The target is an HPt domain-containing protein from Fodinibius.

Target sequence: MTDLSYLREIAMGDDSIVIEATEAFLENTPATIENIQKYYKDGEWQKLYKQAHKIKPNLKYMGMERAHELILDIEEQANTGKISDDLGDKISEFCSLNKQALKELSDKIEALKA

Starting antibody Fv, with heavy (HC) and light (LC) chains each numbered sequentially: VH: QVQLVQSGAEVKKPGASVKVSCKASGYTFTKSYIHWVRQAPGQGLEYMGWIDAGDGETNYAQKFQGRVTMTRDTSISTVYMEVRRLRSDDTAVYYCATNYIFLIVWGQGTLVTVSS VL: DIVMTQSPSSLSASVGDRVTITCRASQNIGSDLHWYQHEPGKAPKLLIYAASKLKGGVTSRFSGSGSGTDFTLTISTLQPEDFATYYCLQSDDDPFTFGGGTKVDIK

This is the structural model for those sequences.
């Protein structure tokens, strides 16, 4: 559910860039997921928007297509303040996909460092 | 292998428009963002905005909102940046760049000269 | 917009000198700060990304430090090829913004 092929392409054989980008994602994403859940629960739409906006490119870079689709919708709703009845479900799915990705990427990083 | 190649230099009069192309190769174009940066003579680098090569979403720096339009053609892996209602202070070298988090691969630059 | 205040705007130095350039962000940008080397007529070249990480193929004479609002680029032993203009770039929030640049001239 992750795909590092794009990062490898743009890094042009510099595995250190791929490793550093993936490690930054692993390091930052747990807090981002927690913040998204918290800001949704508390109705902090502007803060939710900023979290969604910031993570959005990274999901594309890690090949997380479904998570990217979800964050686009989360970002748009947070920006407008027009919140759908199913946004909570979409955020739950988003967080689940990212938790799975963190495990998958951790394994991939260990393989790259070998 | 990863390369951005820009269209050639242009000379324009005030009030005209210019459209600069940036052709990508060597990577999955639709996964990338293409950023535009310019440098006027004697000035520093100035960020203009980005386009998502996949879905065409754009984001423009405030200074350029309303005068700049970015588009892309995925069939030829090309982004276009158009500046309308040119003024003499739009004379600059215009660069496209693509990135992961930061601007790694840059085009060679396109000189646009605006003179009466 | 996040304002990046880069200093000094220019400096003169000799080969072998240690050169230090700073950038200050108008708000906390974490480590989303990158350093570029630029010569007129050429595309900018990435030196340091994520505040302190050296891009592959770039000489280890370049180093970066800082987080939050205050960032430093250091050239440990200036070489003839290092006479260029240097820019910081923040990528924490749209629009990205450059510092004003630091021109390093031969003394």
């Amino acid at each position: 559910m992750t795909d590092l092929s794009y990062l490898r392409e743009i890094a042009m054989g510099d595995d250190s860039i791929v490793i550093e980008a993936t490690e930054a994602f692993l390091e930052n994403t747990p807090a981002t997921i927690e913040n998204i859940q918290k800001y949704y629960k508390d109705g902090e739409w502007q803060k939710l928007y900023k979290q969604a906006h910031k993570i959005k490119p990274n999901l594309k870079y890690m090949g997380m297509e479904r998570a990217h689709e979800l964050i686009l919708d989360i970002e748009e709703q947070a920006n407008t303040g027009k919140i759908s009845d199913d946004l909570g479900d979409k955020i739950s799915e988003f967080c689940s996909l990212n938790k799975q990705a963190l495990k998958e990427l951790s394994d991939k990083i260990e393989a790259l460092k070998a | 292998q990863v390369q951005l190649v820009q269209s050639g230099a242009e000379v324009k009069k005030p009030g005209a428009s210019v459209k600069v192309s940036c052709k990508a190769s060597g990577y999955t174009f639709t996964k990338s963002y293409i950023h535009w940066v310019r440098q006027a003579p004697g000035q520093g680098l100035e960020y203009m905005g980005w386009i998502d090569a996949g879905d065409g979403e754009t984001n423009y720096a405030q200074k350029f909102q309303g005068r700049v339009t970015m588009t892309r053609d995925t069939s030829i892996s090309t982004v276009y940046m158009e500046v309308r209602r040119l003024r003499s202070d739009d004379t600059a070298v215009y660069y496209c760049a693509t990135n992961y988090i930061f601007l790694i691969v840059w085009g060679q630059g396109t000189l646009v000269t605006v003179s009466s | 917009d996040i304002v990046m205040t880069q200093s000094p705007s220019s400096l003169s130095a000799s080969v072998g000198d240690r050169v230090t350039i700073t950038c200050r962000a108008s708000q906390n940008i974490g480590s989303d700060l990158h350093w570029y080397q630029h010569e007129p007529g050429k595309a900018p070249k990435l030196l340091i990304y994520a505040a302190s990480k050296l891009k592959g193929g770039v000489t280890s004479r370049f180093s970066g430090s800082g987080s939050g609002t205050d960032f430093t680029l250091t050239i440990s032993t200036l070489q003839p090829e290092d006479f260029a203009t240097y820019y910081c770039l923040q990528s924490d929030d749209d629009p990205f913004t450059f510092g004003g640049g630091t021109k390093v001239d031969i003394k």

All structures and effects here are computed by a structure prediction model rather than measured, so real binding may differ.

The first candidate combines HC T30I with LC Y49N/G56E, and it ranks worse than the starting design, which remains the baseline. HC I30 gains a backbone hydrogen bond to target K60. However, LC Y49 lies against target I17 and E20, whereas asparagine keeps only a hydrogen bond to E20, and the nearby LC K53 salt bridge to E20 disappears. LC E56 also puts a negative charge beside target D14. Either light-chain edit could explain the decline.

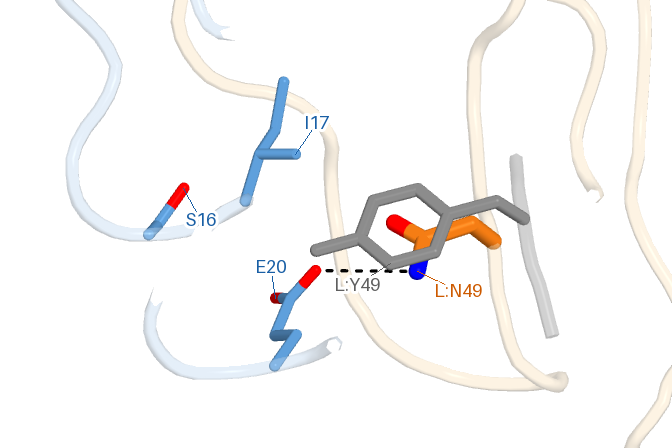
LC Y49N beside target S16, I17 and E20, with the old side chain in gray, the new one in orange and target residues in blue. The close-ups each come from a single predicted structure, whose polar contacts are dashed; the text counts only contacts that most of the models share.

With LC D94Q, predicted binding is much weaker. This CDR-L3 aspartate hydrogen-bonds to target H53, while the longer, neutral glutamine hardly engages it. Elsewhere, HC Y100 trades target A21 for P57, and LC K53 loses its salt bridge to target E20. A short, charged acceptor seems to suit the histidine and may help keep the whole Fv in register.

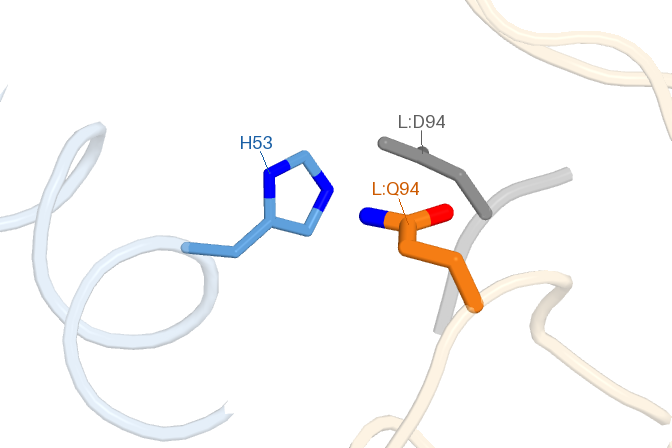
LC D94Q next to target H53.

HC N99S together with LC G56A/D93E ranks better and becomes the baseline. In CDR-H3, N99 only grazes target Y6 and Y61, but the smaller serine hydrogen-bonds to Y61 and, through its backbone, to Y6. LC A56 keeps the backbone hydrogen bond to target D14 and adds close contact without adding charge, while LC A50 now meets target E20. LC position 93 has no consistent partner before or after. The serine is a plausible contributor, though the edits cannot be separated.

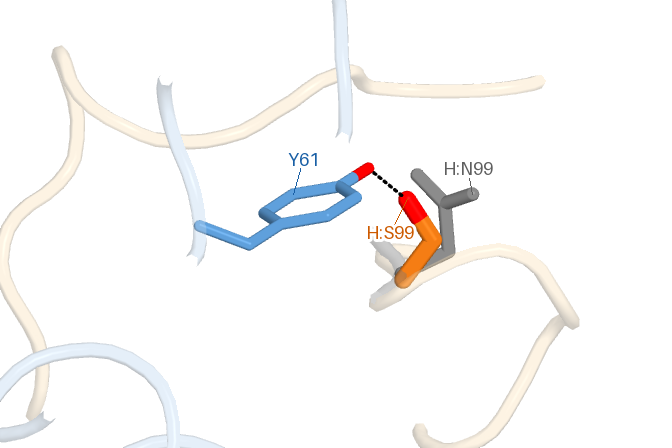
HC N99S next to target Y61.

HC S99I is expected to reduce affinity, so serine stays. Isoleucine makes a hydrophobic contact with target I10 but gives up the hydrogen bonds to Y6 and Y61. HC S32 also loses target Y6, and LC Y49 loosens its hold on target S16 and I17. A branched side chain probably disturbs the local fit more than the new contact is worth.

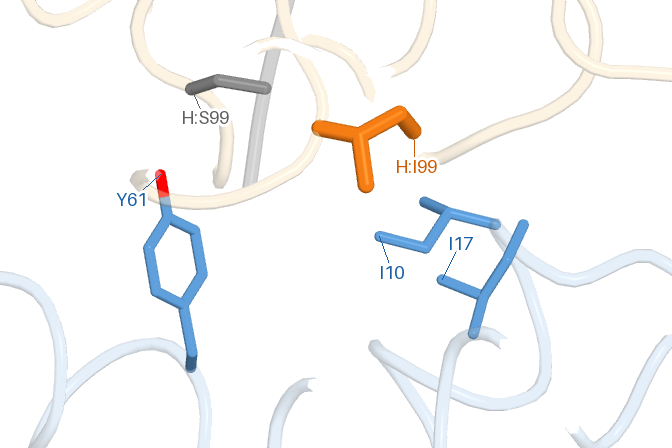
HC S99I among target I10, I17 and Y61.

The HC I101F candidate is more likely to bind, by the model, and takes over as the baseline. Isoleucine at this CDR-H3 position touches only target Y61, whereas phenylalanine spreads across P57, N58 and Y61. A flat ring is a natural partner for proline and tyrosine, and the wider coverage apparently outweighs some lost packing between LC K53 and target E20.

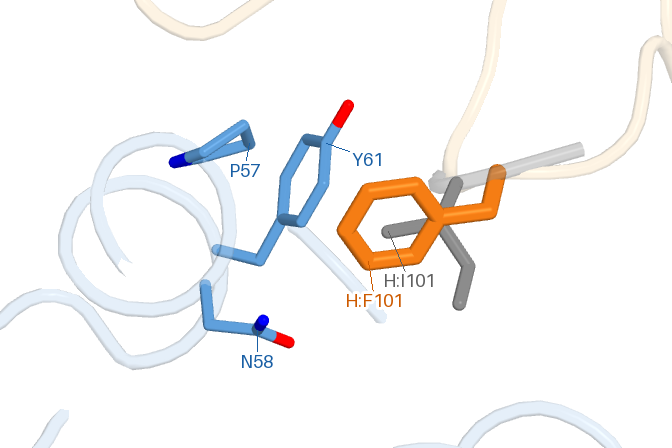
HC I101F with target P57, N58 and Y61.

Next comes HC Y33Q/Y100W/V105Y, which ranks far worse. HC Y33 in CDR-H1 normally covers target P57, K60 and Y61, and glutamine scarcely reaches that patch. HC W100 contacts target I10 and Y61 but loses the tyrosine's contacts with L7 and A21, while HC position 105 moves from target M12 to I17. The Fv changes pose, pulling HC Y27 off target Y6 and E9. Removing one ring while enlarging two other side chains likely spoils the shape match.

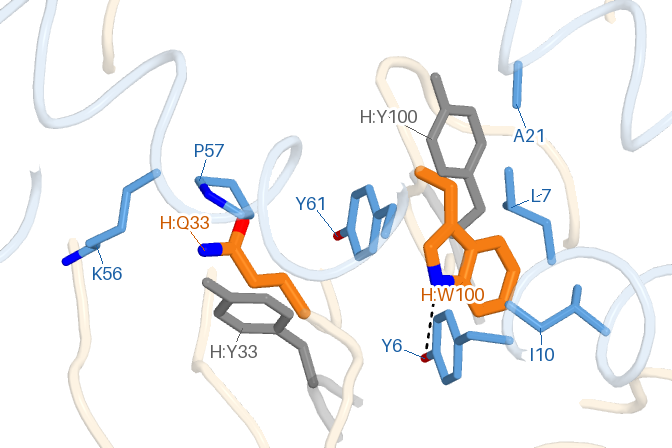
HC Y100W and Y33Q with target Y6, L7, I10, A21, K56, P57 and Y61.

For HC D52T/Y100F plus LC A56P, predicted binding is much weaker. Threonine cannot reproduce the salt bridge from HC D52 to target K60. HC F100 contacts target Y6, I10 and Y61, leaving L7 and A21. LC P56 has no backbone NH to donate, and it loses the hydrogen bond to target D14 and ends up against E20. With the pose shifting too, this says little about whether phenylalanine alone would be tolerated.

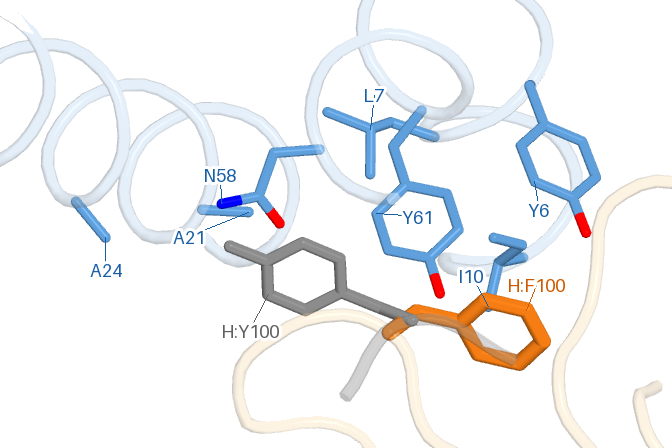
HC Y100F with target Y6, L7, I10, A21, A24, N58 and Y61.

On its own, HC S32L makes the design far less likely to bind, by the model. The small CDR-H1 serine sits snugly against target Y6, yet leucine makes only glancing contact with Y6, I10 and K60. HC F101 also loses target P57, and the LC K53 salt bridge to target E20 breaks. A larger residue making poorer contact suggests that there is little spare room here.

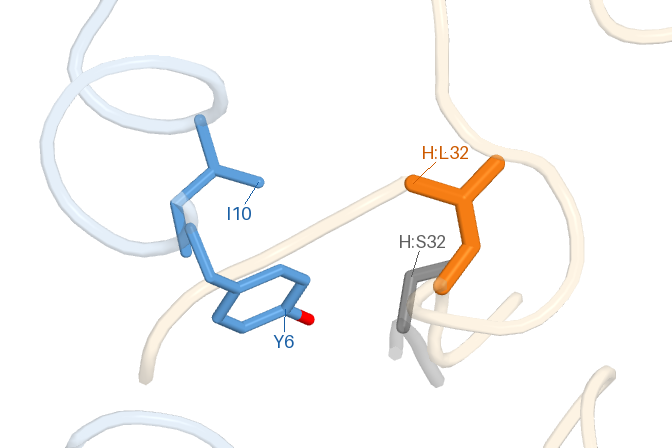
HC S32L near target Y6 and I10.

HC Y100D is expected to reduce affinity sharply. The tyrosine reaches target L7, A21 and Y61, a largely hydrophobic set. Aspartate still touches and hydrogen-bonds to Y61 but reaches neither of the others, and neighboring HC F101 leaves target P57 and N58 for A21. The likely cost is lost nonpolar coverage, along with a charge placed in poorly suited surroundings.

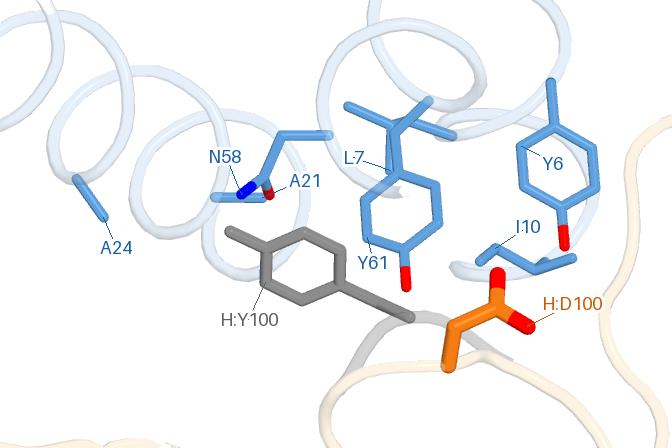
HC Y100D with target Y6, L7, I10, A21, A24, N58 and Y61.

Combining HC K31R/D52E with LC Y49L gives a candidate that ranks much worse. HC R31 keeps target Y6 and adds a salt bridge to D3. HC E52 preserves the salt bridge to target K60, although HC T30 and Y33 both lose that lysine, perhaps because the longer acid repositions it. LC L49 still touches target I17 and E20 but lacks the tyrosine's hydrogen bonds to the S16 and I17 backbone. Either loss could matter, and the extra salt bridge does not rescue the design.

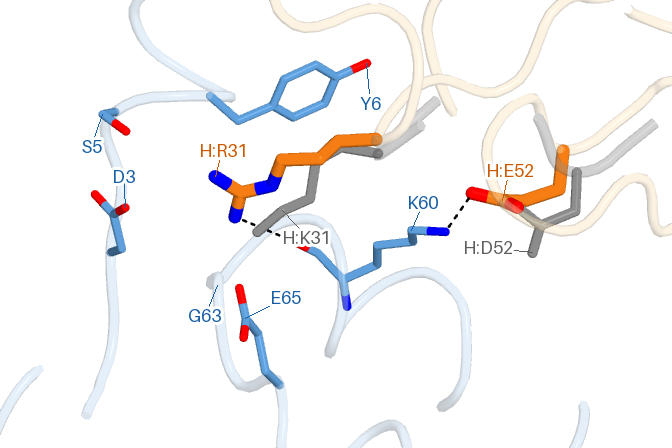
HC K31R and D52E with target D3, S5, Y6, K60, G63 and E65.

Predicted binding is far weaker with HC D52W/S99F/V105Y. Tryptophan forfeits the salt bridge to target K60 and finds no lasting replacement, and HC Y105 loses the valine's contact with target M12. HC S99 makes only light contact in the current baseline, whereas phenylalanine presses against target I10, A11 and I17. The pose moves, however, and HC Y27 and S32 come off target Y6. Bulk at HC 99 again looks unhelpful, though it is only one of three suspects.

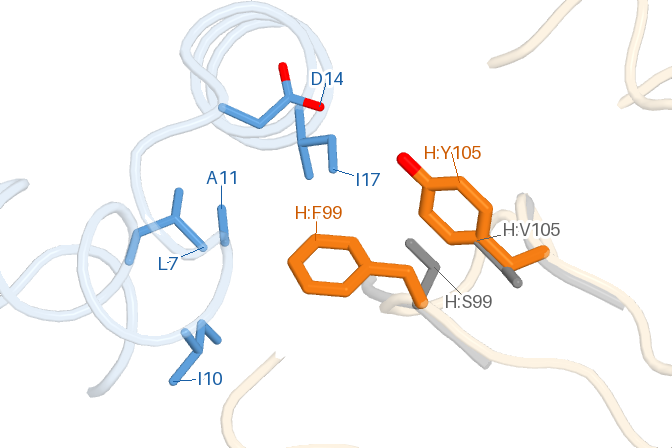
HC S99F and V105Y near target L7, I10, A11, D14 and I17, with the old binder laid onto the new pose.

Tried alone, HC Y33Q ranks far worse. Glutamine only brushes target P57 and Y61, replacing the tyrosine's broad contact with those residues and K60. HC F101 loses P57 and Y61 as well, which suggests that the two rings support each other on this patch. New contacts from HC Y100 to target I17 do not compensate. This edit could therefore account for much of the decline in the earlier triple that contained it.

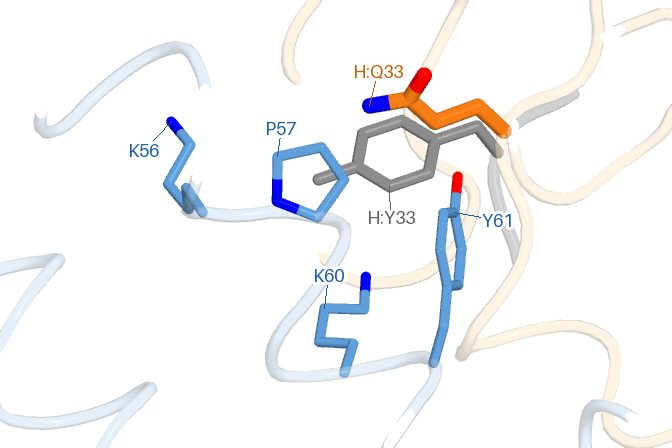
HC Y33Q facing target K56, P57, K60 and Y61.

The HC Y33I candidate is much less likely to bind, by the model. Isoleucine makes only marginal contact with target Y6, P57 and Y61, and HC Y27 loses target I10 as HC T98 picks it up. Since polar and aliphatic replacements both fare badly, the tyrosine's reach and flat shape seem to matter more than hydrophobicity alone.

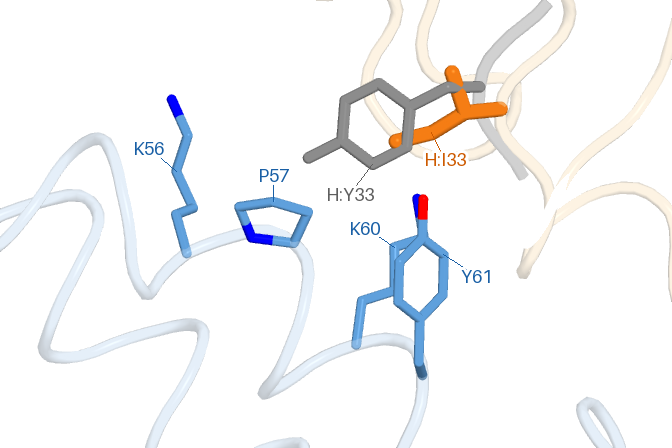
HC Y33I facing target K56, P57, K60 and Y61.

HC I104M is expected to enhance affinity and is carried into the baseline. Isoleucine at this CDR-H3 position touches target I17, while the longer, flexible methionine spans both I10 and I17. HC S99 settles against I10 too. The light chain gives a little, losing the LC K55 contact and LC Y49 hydrogen bond to target I17, plus the LC A56 hydrogen bond to target D14. Better filling of the hydrophobic patch appears to be worth that trade.

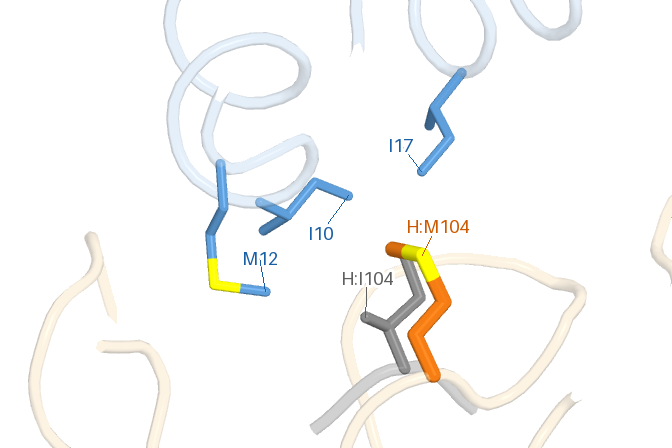
HC I104M with target I10, M12 and I17.

With HC Y33R/Y100K and LC D92N, the ranking is far worse. HC R33 still touches target P57 but brings positive charge close to K56. HC K100 holds on to target Y61 while losing L7 and A21. Neutral LC N92 cannot keep the aspartate's salt bridge to target K54. All three edits make the binder more positive, which probably suits a surface bearing these lysines poorly, and two also remove useful rings.

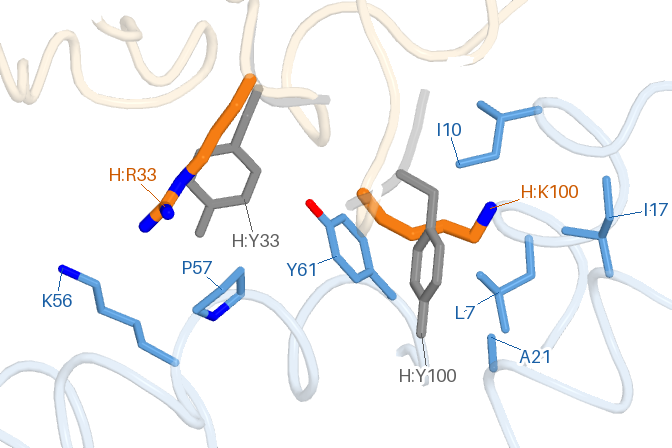
HC Y100K and Y33R with target L7, I10, I17, A21, K56, P57 and Y61.

The best design overall carries HC N99S/I101F/I104M and LC G56A/D93E. It ranks far better than the start, and its interface is predicted with confidence.

Final sequence: VH: QVQLVQSGAEVKKPGASVKVSCKASGYTFTKSYIHWVRQAPGQGLEYMGWIDAGDGETNYAQKFQGRVTMTRDTSISTVYMEVRRLRSDDTAVYYCATSYFFLMVWGQGTLVTVSS VL: DIVMTQSPSSLSASVGDRVTITCRASQNIGSDLHWYQHEPGKAPKLLIYAASKLKAGVTSRFSGSGSGTDFTLTISTLQPEDFATYYCLQSDEDPFTFGGGTKVDIK

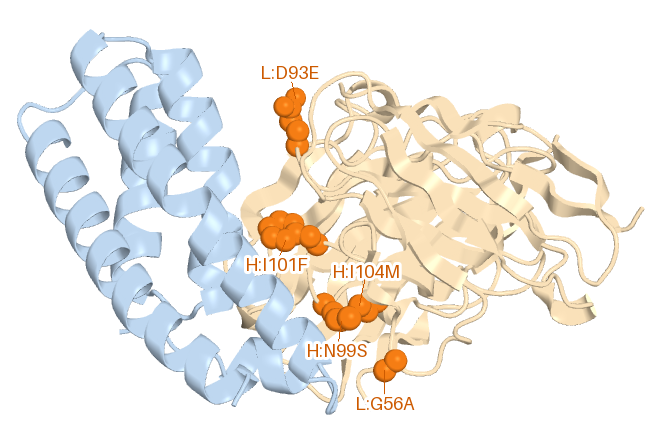
The whole final complex, with the target in pale blue, the binder in pale orange and the side chains that differ from the start as orange spheres.

For this target, the predictions favor an aromatic core: HC Y33 and F101 over target P57 and Y61, and HC Y100 reaching target L7, A21 and Y61. They also favor a flexible hydrophobic side chain such as methionine at HC 104, bridging target I10 and I17. HC 32 and 99, both near target Y6, do best as small serines.

Around that core, the favored design pairs HC D52 with target K60, HC E57 with target K56, LC D92 with target K54 and LC D94 with target H53. Across the interface, LC K53 meets target E20 and E23, and LC Y49 lies over target S16, I17 and E20. Of these peripheral positions, only LC D94 is tested alone, so the evidence for the others is less direct.

The clearest things to avoid are loss of the ring at HC 33, an acid at HC 100, bulk at HC 32 or 99, and glutamine at LC 94. The combined edits also caution against positive charge near the target's lysines, an acid beside target D14, and several large aromatics introduced at once.